Side-chain substitutions in a minibinder against ribosomal silencing factor RsfS

Target, RsfS from Candidatus Aerophobetes: MRISRRKRDLIPKRLIKDAIKIVEDKKAKDIVLLNLKEISTITDYFIICGGESSLHMRSIAQELEENLSKQGVTLLNPKDFMNNRWILLDFGSIVVHIFSQAGRDFYQLERLWADAGKTIVSDQ

Starting binder, 84 residues: MTEDEEFEFFLEDIKNASSPRAQFLKAAGYLFQLIEEGDLDPEEFEERAEILFELLESLPAAISDDESRKALKKIKEKYKEKLQ

Predicted structure:
């Protein structure tokens, strides 16, 4: 018998739920979930959100890293929390993108990945 | 920030990203924006696009799965459409 796909699917879904709650609790702006499982093996999901200031962006990033680390989910890329346009957090099965408004408008990452299944979590 | 300063800042940002996946995602994001929003004269546009395509194609095999190549192929197709 092959290794169960239900266990693999369950882990990413719980991780997604926890990550979304963290960015919501930190008042991240315009939270979007992109499902890449059908179109890419680079990761399973993107979470894209905005911060109102560089301090706010760092606060979101730090909370994600600290909280998910307690759950055994390791940040795989070096911390770049001083970036004031685009903070990228690679947690393996999910990648979280935190943009300034200017960075969000400039890169329009959702358009590059428009073939992904898109869920608008927060549009404020 | 001028467009030249933005590009130089972004190249430095990519070089400092030590994860191959982060490097790919940031480079692809910038290249896509350059194609979609490009205001540069054609020669400068093509020069920057070539730098970014070269970078993306040089990234380590750790992120060179077929799906990353498909994303890059889509960007190349949009680039060709822009040139027409």
């Amino acid at each position: 018998m092959r290794i169960s796909r239900r266990k693999r699917d369950l882990i990413p879904k719980r991780l997604i739920k926890d990550a979304i709650k963290i960015v919501e609790d930190k008042k991240a702006k315009d939270i979007v979930l992109l499902n890449l499982k059908e179109i890419s093996t680079i990761t399973d999901y993107f979470i894209i959100c905005g911060g109102e200031s560089s301090l706010h962006m760092r606060s979101i990033a730090q909370e994600l890293e600290e909280n998910l680390s307690k759950q055994g989910v390791t940040l795989l890329n070096p911390k770049d929390f001083m970036n004031n346009r685009w903070i990228l957090l690679d947690f393996g099965s999910i990648v979280v993108h935190i943009f300034s408004q200017a960075g969000r408008d400039f890169y329009q990452l959702e358009r590059l990945w428009a073939d992904a299944g898109k869920t608008i979590v927060s549009d404020q | 920030m001028t467009e030249d300063e933005e590009f130089e800042f972004f190249l430095e940002d990519i070089k400092n990203a030590s994860s191959p996946r982060a490097q790919f995602l940031k480079a692809a994001g910038y290249l896509f924006q350059l194609i979609e929003e490009g205001d540069l004269d054609p020669e400068e546009f093509e020069e920057r696009a070539e730098i970014l395509f070269e970078l993306l194609e040089s990234l380590p095999a750790a992120i060179s799965d077929d799906e990353s190549r498909k994303a890059l192929k889509k960007i190349k197709e949009k680039y060709k459409e822009k040139l027409q």

The site on RsfS centres on a hydrophobic patch formed by strand residues F46, W86, L88 and V95 and loop residue I42. Beside it lies a helical stretch of the target carrying F106, Y107, R111, L112 and W113. The binder lays its second helix across both regions, with support from its first and fourth helices and nearby loops. All structures here are computational predictions, and each outcome is an assessment of the modelled interface rather than a measurement.

Each trial modifies the best design so far, called the parent. Residues belong to the binder unless identified as the target's.

Trial 1 introduces G29K, which ranks below the parent for predicted binding. G29, on helix 2, lightly brushes target W86, Y107, L109 and L112. The variant cannot be placed reliably on the target, so its contacts are unknown, but a long, charged side chain probably fits poorly among these nonpolar groups.

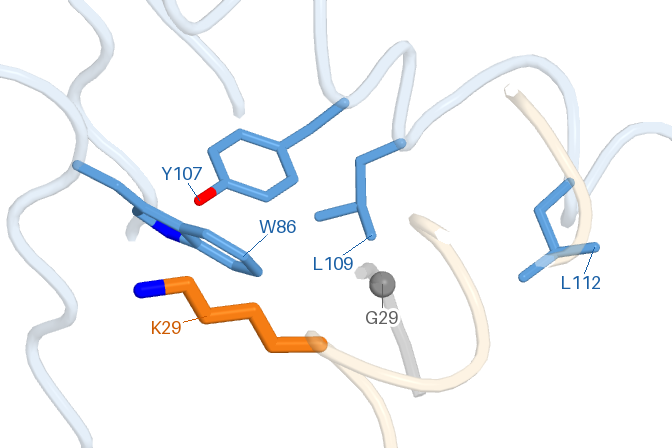
G29K beside target W86, Y107, L109 and L112, with the old side chain in gray, the new one in orange and target residues in blue. Throughout, dashed lines are the polar contacts of just the one model drawn; the text follows the consensus of the predictions, so the two can differ.

In trial 2, F24L/K26V gives much weaker computed binding. On helix 2 of the parent, F24 rests against target I42, while K26 lies along target W86 and L88 and hydrogen-bonds to the backbone of that tryptophan. No dependable pose emerges for the variant. Valine lacks both the reach and the amino group of lysine, although its effect cannot be separated from that of removing the F24 ring.

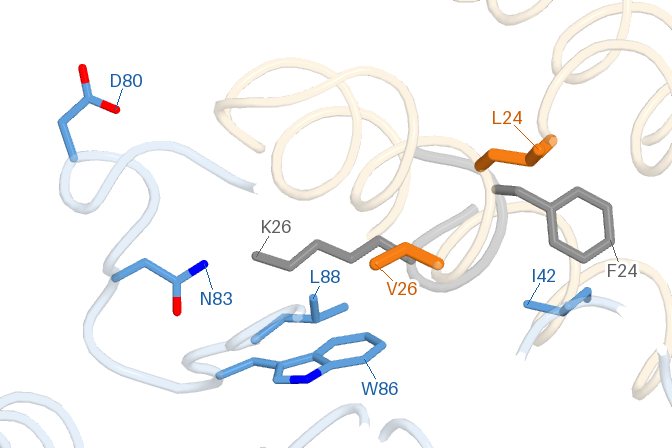
F24L/K26V with target I42, D80, N83, W86 and L88.

Trial 3 swaps in F32Y, and the design is predicted to bind much like the parent, which is retained. F32, on helix 2, contacts target R111 and L112, and tyrosine keeps only the leucine contact. The added hydroxyl appears to be tolerated without contributing.

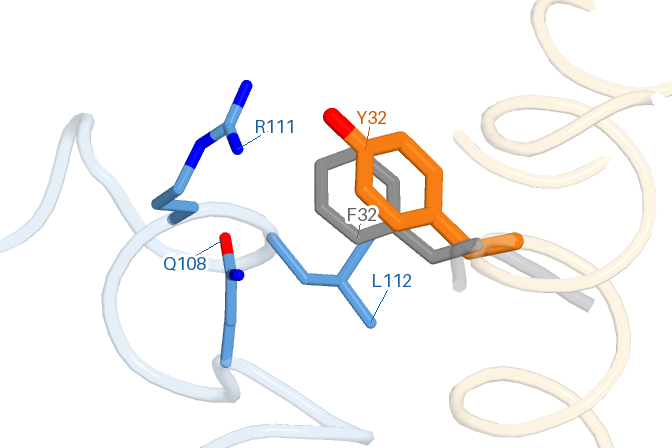
F32Y with target Q108, R111 and L112.

Trial 4 tests S68D, and modelled binding rises. The loop serine only grazes target I42. Aspartate sits against that residue and hydrogen-bonds to its backbone and to target S40. The carboxylate is a good hydrogen-bond acceptor and plausibly fastens the two loops together. S68D is carried forward.

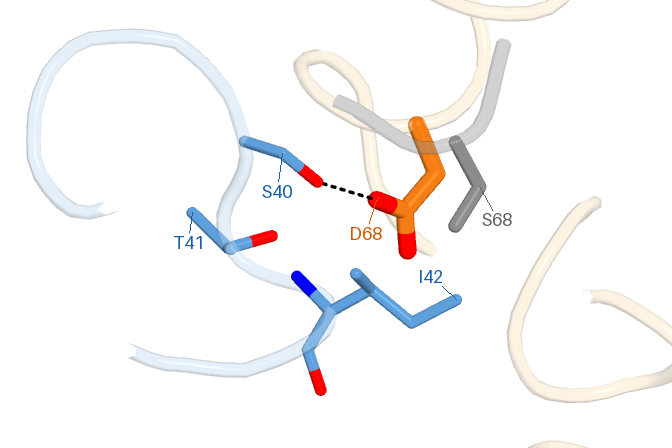
S68D with target S40, T41 and I42.

In trial 5, L25Y/E67K is expected to leave the design better able to bind. At position 25 on helix 2, tyrosine keeps leucine's contacts with target F46 and L88 but exchanges target I42 and V95 for W86 and W113. Loop residue E67 lies against target S40 and T41, whereas lysine extends across target L36, I39, S40, F46 and W113, with a hydrogen bond to target T43 and a backbone hydrogen bond to target W113. The pose shifts, and R21 and F24 leave target I42. Lysine's long chain may offset those losses, but neither substitution is isolated here. Both enter the parent.

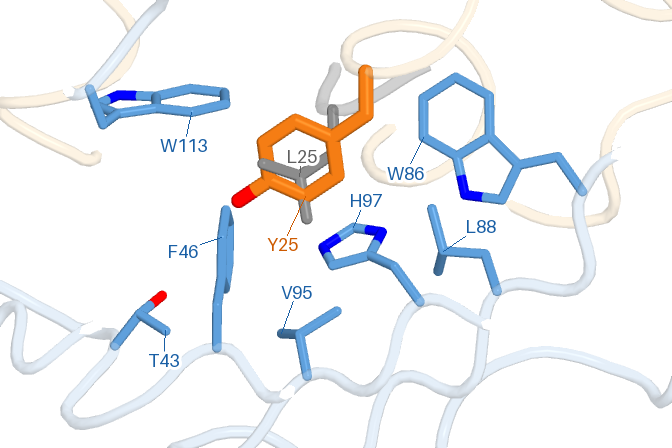
L25Y with target T43, F46, W86, L88, V95, H97 and W113.

In trial 6, F32M/E37R likely loses to the parent on predicted binding. Methionine only skims target R111 and L112, where phenylalanine sits firmly. In the loop after helix 2, E37 has marginal contact with target R111, and arginine finds no lasting partner. Loss of the flat ring, added positive charge near the target's arginine, or both could be responsible.

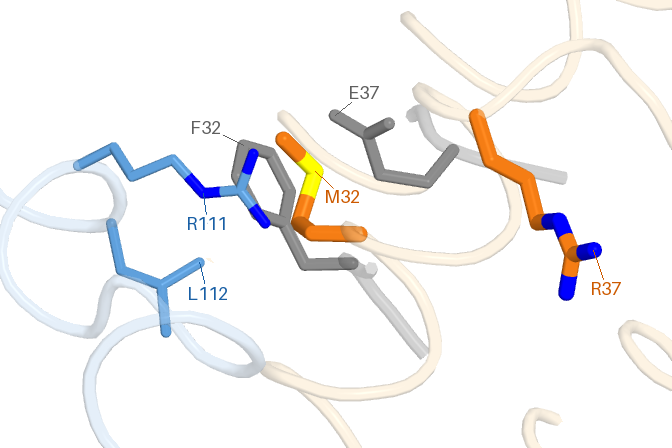
F32M/E37R with target R111 and L112.

Trial 7 introduces E36R, which ranks far below the parent for predicted binding. E36, on helix 2, forms a salt bridge with target R111. Arginine reaches target Q108 and hydrogen-bonds to the backbone of target F106, but replaces the bridge with neighbouring positive charges. Q33 also loses its own bond to that backbone and its contact with target Y107. In this parent, the losses appear to outweigh the gains.

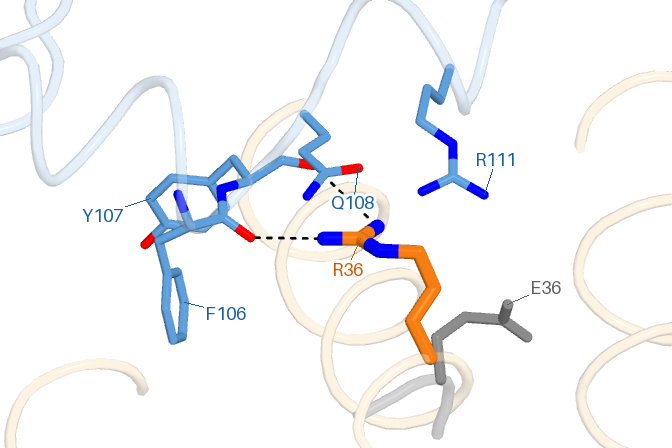
E36R with target F106, Y107, Q108 and R111.

In trial 8, D13L/S18P/A71S gives much weaker computed binding. In the parent, D13 on helix 1 hydrogen-bonds to target N83, loop residue S18 bonds to target N77 and the backbone of target P78, and A71 on helix 4 touches target W113. The variant's placement is uncertain. Leucine and proline cannot make those side-chain hydrogen bonds, but the share of each substitution is unresolved.

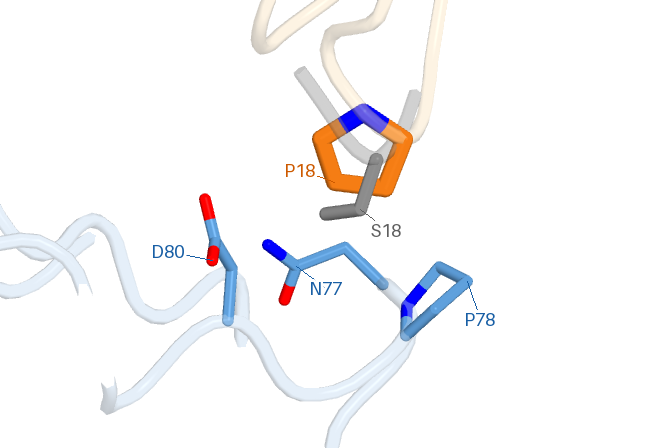
S18P with target N77, P78 and D80.

Trial 9 swaps in F32A/D65P, and the design ends up a far weaker binder in the prediction. Alanine removes the ring that meets target R111 and L112. Proline removes a loop aspartate that hydrogen-bonds to target S40, T43 and the T41 backbone, and it may also constrain the loop. The variant has no trustworthy pose, and either change could account for the decline.

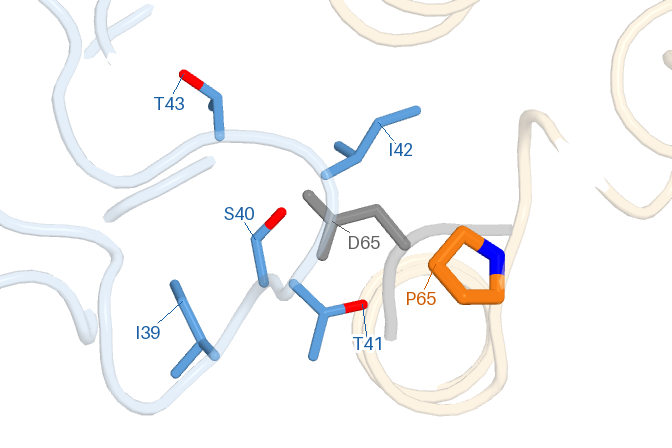
D65P with target I39, S40, T41, I42 and T43.

Trial 10 tests S18N/Y25L/K74P, and modelled binding rises. The restored leucine nestles among target I42, F46, L88, V95 and W113. N18 stays against target P78 without serine's hydrogen bonds. On helix 4, P74 meets target W113, whereas lysine bonds to the backbone of target L112. The pose shifts again, returning R21 to target I42 and letting S19 hydrogen-bond to target D90. A closer fit on the hydrophobic patch may explain the gain, and all three substitutions are carried forward.

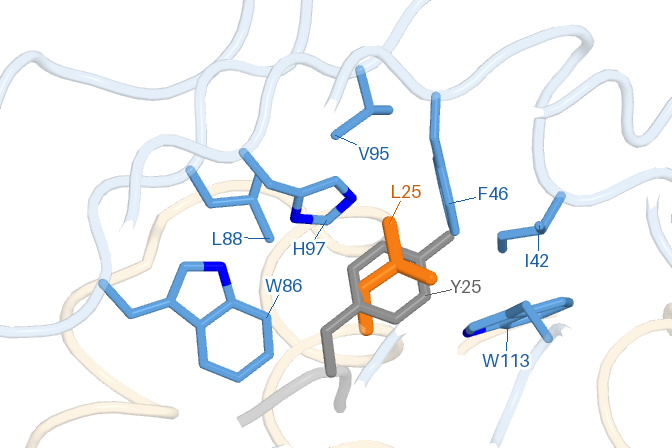
Y25L with target I42, F46, W86, L88, V95, H97 and W113.

In trial 11, N18L/Q33I is expected to leave the design less able to bind. Leucine preserves the contact with target P78, and isoleucine on helix 2 adds target Y107 to glutamine's contact with target F106. These local contacts do not explain the decline. It may arise elsewhere, since S19 loses its bond to target D90 and L25 parts from target W113.

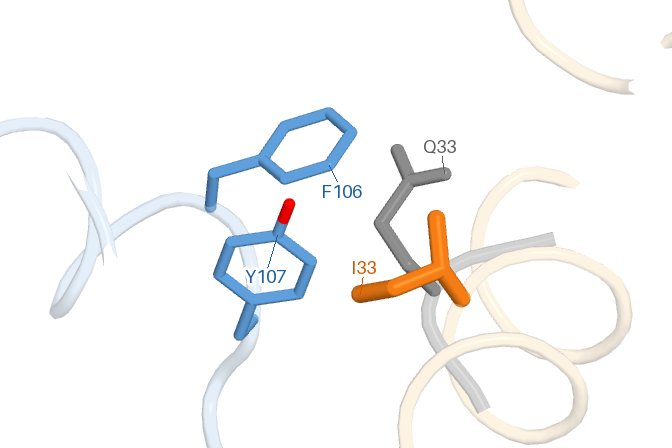
Q33I with target F106 and Y107.

In trial 12, D13S/R21L likely loses to the parent on predicted binding. R21, on helix 2, forms a salt bridge with target D90, hydrogen-bonds to the backbone of target I42 and lies against target G92 and V95. Leucine still touches target I42 and D90 but can supply neither polar interaction. Serine also gives up the bond from D13 to target N83, so the cost may be shared.

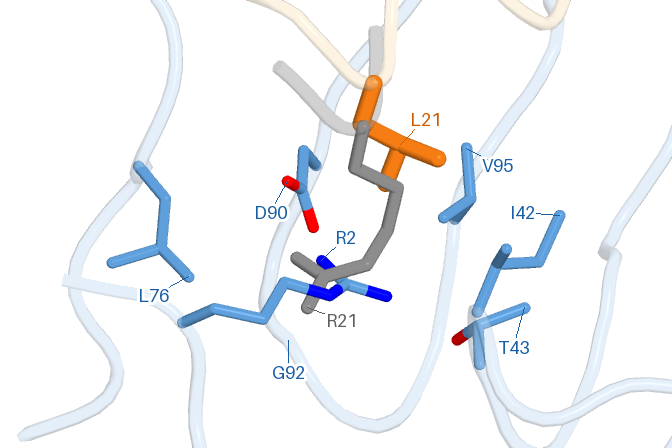
R21L with target R2, I42, T43, L76, D90, G92 and V95.

Trial 13 introduces S19T/L25K/I75V, which ranks far below the parent for predicted binding. In the parent, loop residue S19 bonds to target D90, L25 occupies the hydrophobic patch, and I75 on helix 4 leans on target L112. The variant has no reliable bound arrangement. Burying a charge at position 25 is a plausible cause, although the two milder substitutions may contribute.

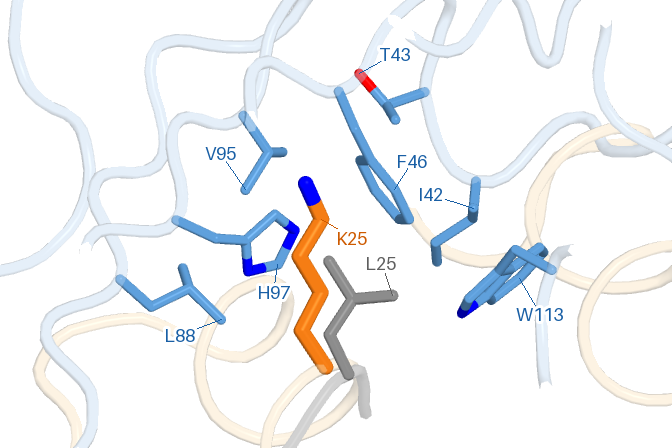
L25K, with the variant superimposed on the parent's pose, beside target I42, T43, F46, L88, V95, H97 and W113.

In trial 14, L25Y gives much weaker computed binding. Tyrosine retains target I42, F46, L88 and V95 but loses target W113, and the bond between S19 and target D90 disappears. The larger, more polar side chain seems to suit this pose poorly. This supports a role for the return to leucine in trial 10. The gain in trial 5 may have come from E67K, or from a pose that accommodates the ring.

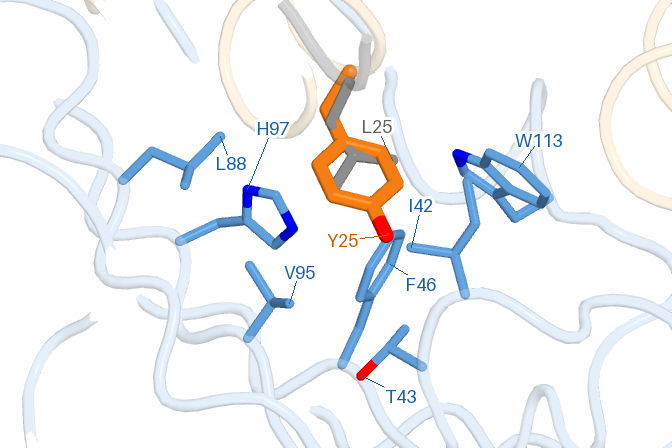
L25Y with target I42, T43, F46, L88, V95, H97 and W113.

Trial 15 swaps in F32H/E37N, and the design is predicted to bind about as well as the parent, which stays in place. Histidine keeps phenylalanine's contacts with target Q108, R111 and L112 and adds a hydrogen bond to the backbone of target Y107. E37 has no stable partner, and asparagine only brushes target F106 and Q108. Losses elsewhere, including a bond from D68 to target T41, may cancel any benefit.

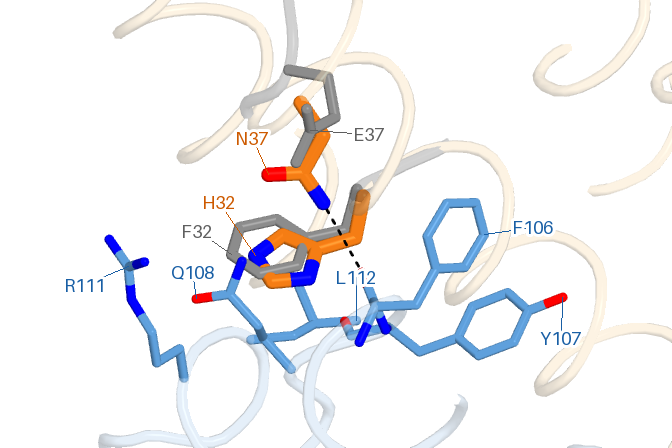
F32H/E37N with target F106, Y107, Q108, R111 and L112.

Trial 16 tests E36R/D65G, and modelled binding rises. Arginine again gives up the salt bridge and sits near the like charge of target R111, against target Q108, but now hydrogen-bonds to the backbones of both target F106 and Y107. Position 65 has no persistent contact before or after, while A71 gains one with target I42. The contrast with trial 7 could reflect the shifted pose, the added backbone bond or a more flexible loop, so neither substitution can be credited alone. Both are kept.

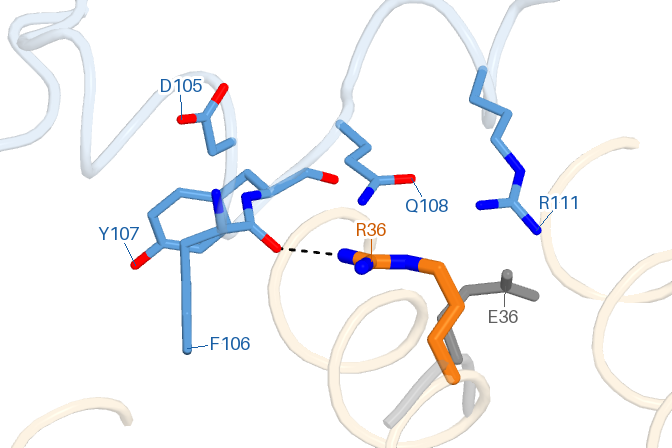
E36R with target D105, F106, Y107, Q108 and R111.

In trial 17, P74I is expected to leave the design far less able to bind. Proline rests against target W113, whereas isoleucine makes no sustained contact, and A71 loses target I42. Proline rings often pair well with aromatic side chains, and this one may also shape helix 4 in a way that isoleucine does not.

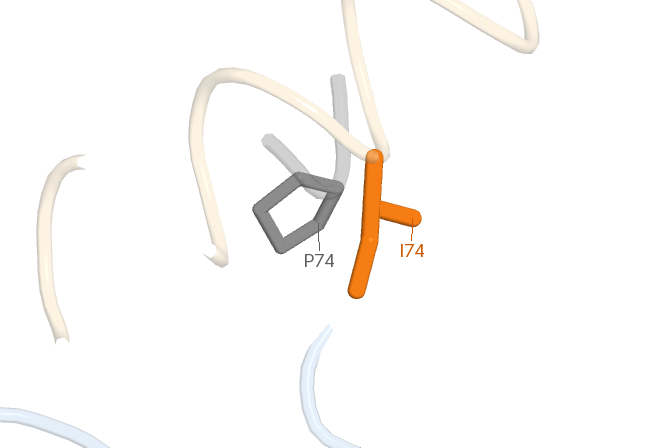
P74I, with the parent superimposed on the variant's pose and no target residue near enough to be drawn.

In trial 18, F10M/Q33A/K73E likely loses to the parent on predicted binding. F10, on helix 1, contacts target F106 and Y107, while methionine reaches only the former. A33 touches both rings where glutamine touches only target F106, and position 73 on helix 4 has no regular partner in either form. A71 again loses target I42. Reduced aromatic contact at position 10 is a possible cause, but it is not isolated.

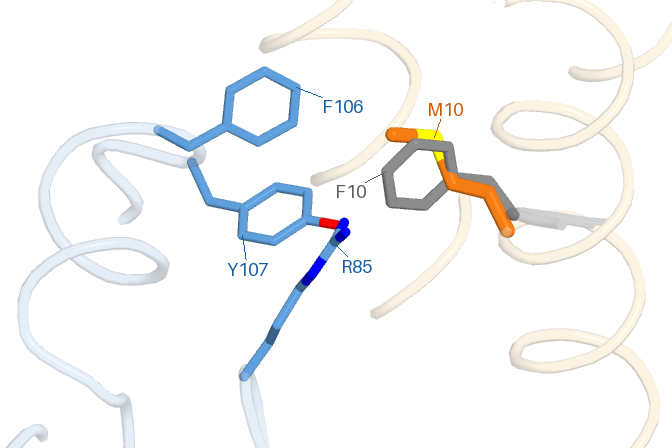
F10M with target R85, F106 and Y107.

The best design overall comes from trial 16 and ranks far above the start for predicted binding, with a confidently modelled interface. It carries S18N/E36R/D65G/E67K/S68D/K74P, and position 25 is once more leucine.

Final binder: MTEDEEFEFFLEDIKNANSPRAQFLKAAGYLFQLIREGDLDPEEFEERAEILFELLESLPAAISGDKDRKALKPIKEKYKEKLQ

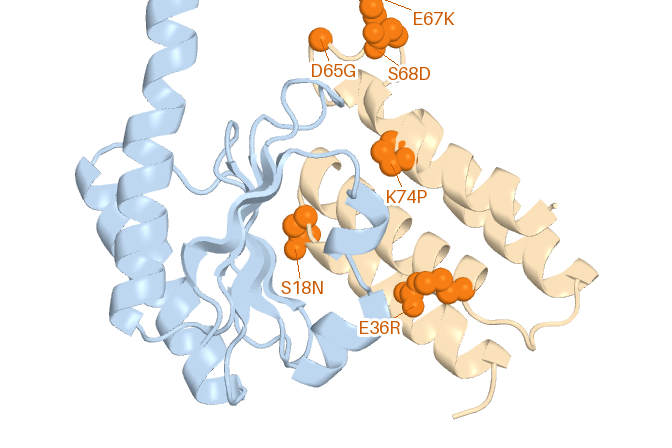
The whole final complex, with the target in pale blue, the binder in pale orange and side chains that differ from the start as orange spheres.

The predictions favor a binder whose second helix covers the hydrophobic patch of RsfS, with leucine at position 25 flanked by A22 and F24. Around this centre, they favor polar side chains with specific partners: R21 and S19 for target D90, K26 for the backbone of target W86, and D13 for target N83, although the evidence for these comes from combined substitutions. The target's helical stretch appears to suit rings, namely F10 against target F106 and Y107, phenylalanine, tyrosine or histidine at 32 against target L112, and P74 against target W113.

Other preferences depend on the pose. Aspartate at 68 improves predicted binding when introduced, and lysine at 67 accompanies a gain, yet neither is among the final design's steady contacts. Arginine at 36 is favored only in the later parent and alongside G65. The predictions argue against lysine at 29, isoleucine at 74 and tyrosine at 25 in the later pose. With less certainty, they also argue against placing a charge at 25 or removing the ring at 10 or 32.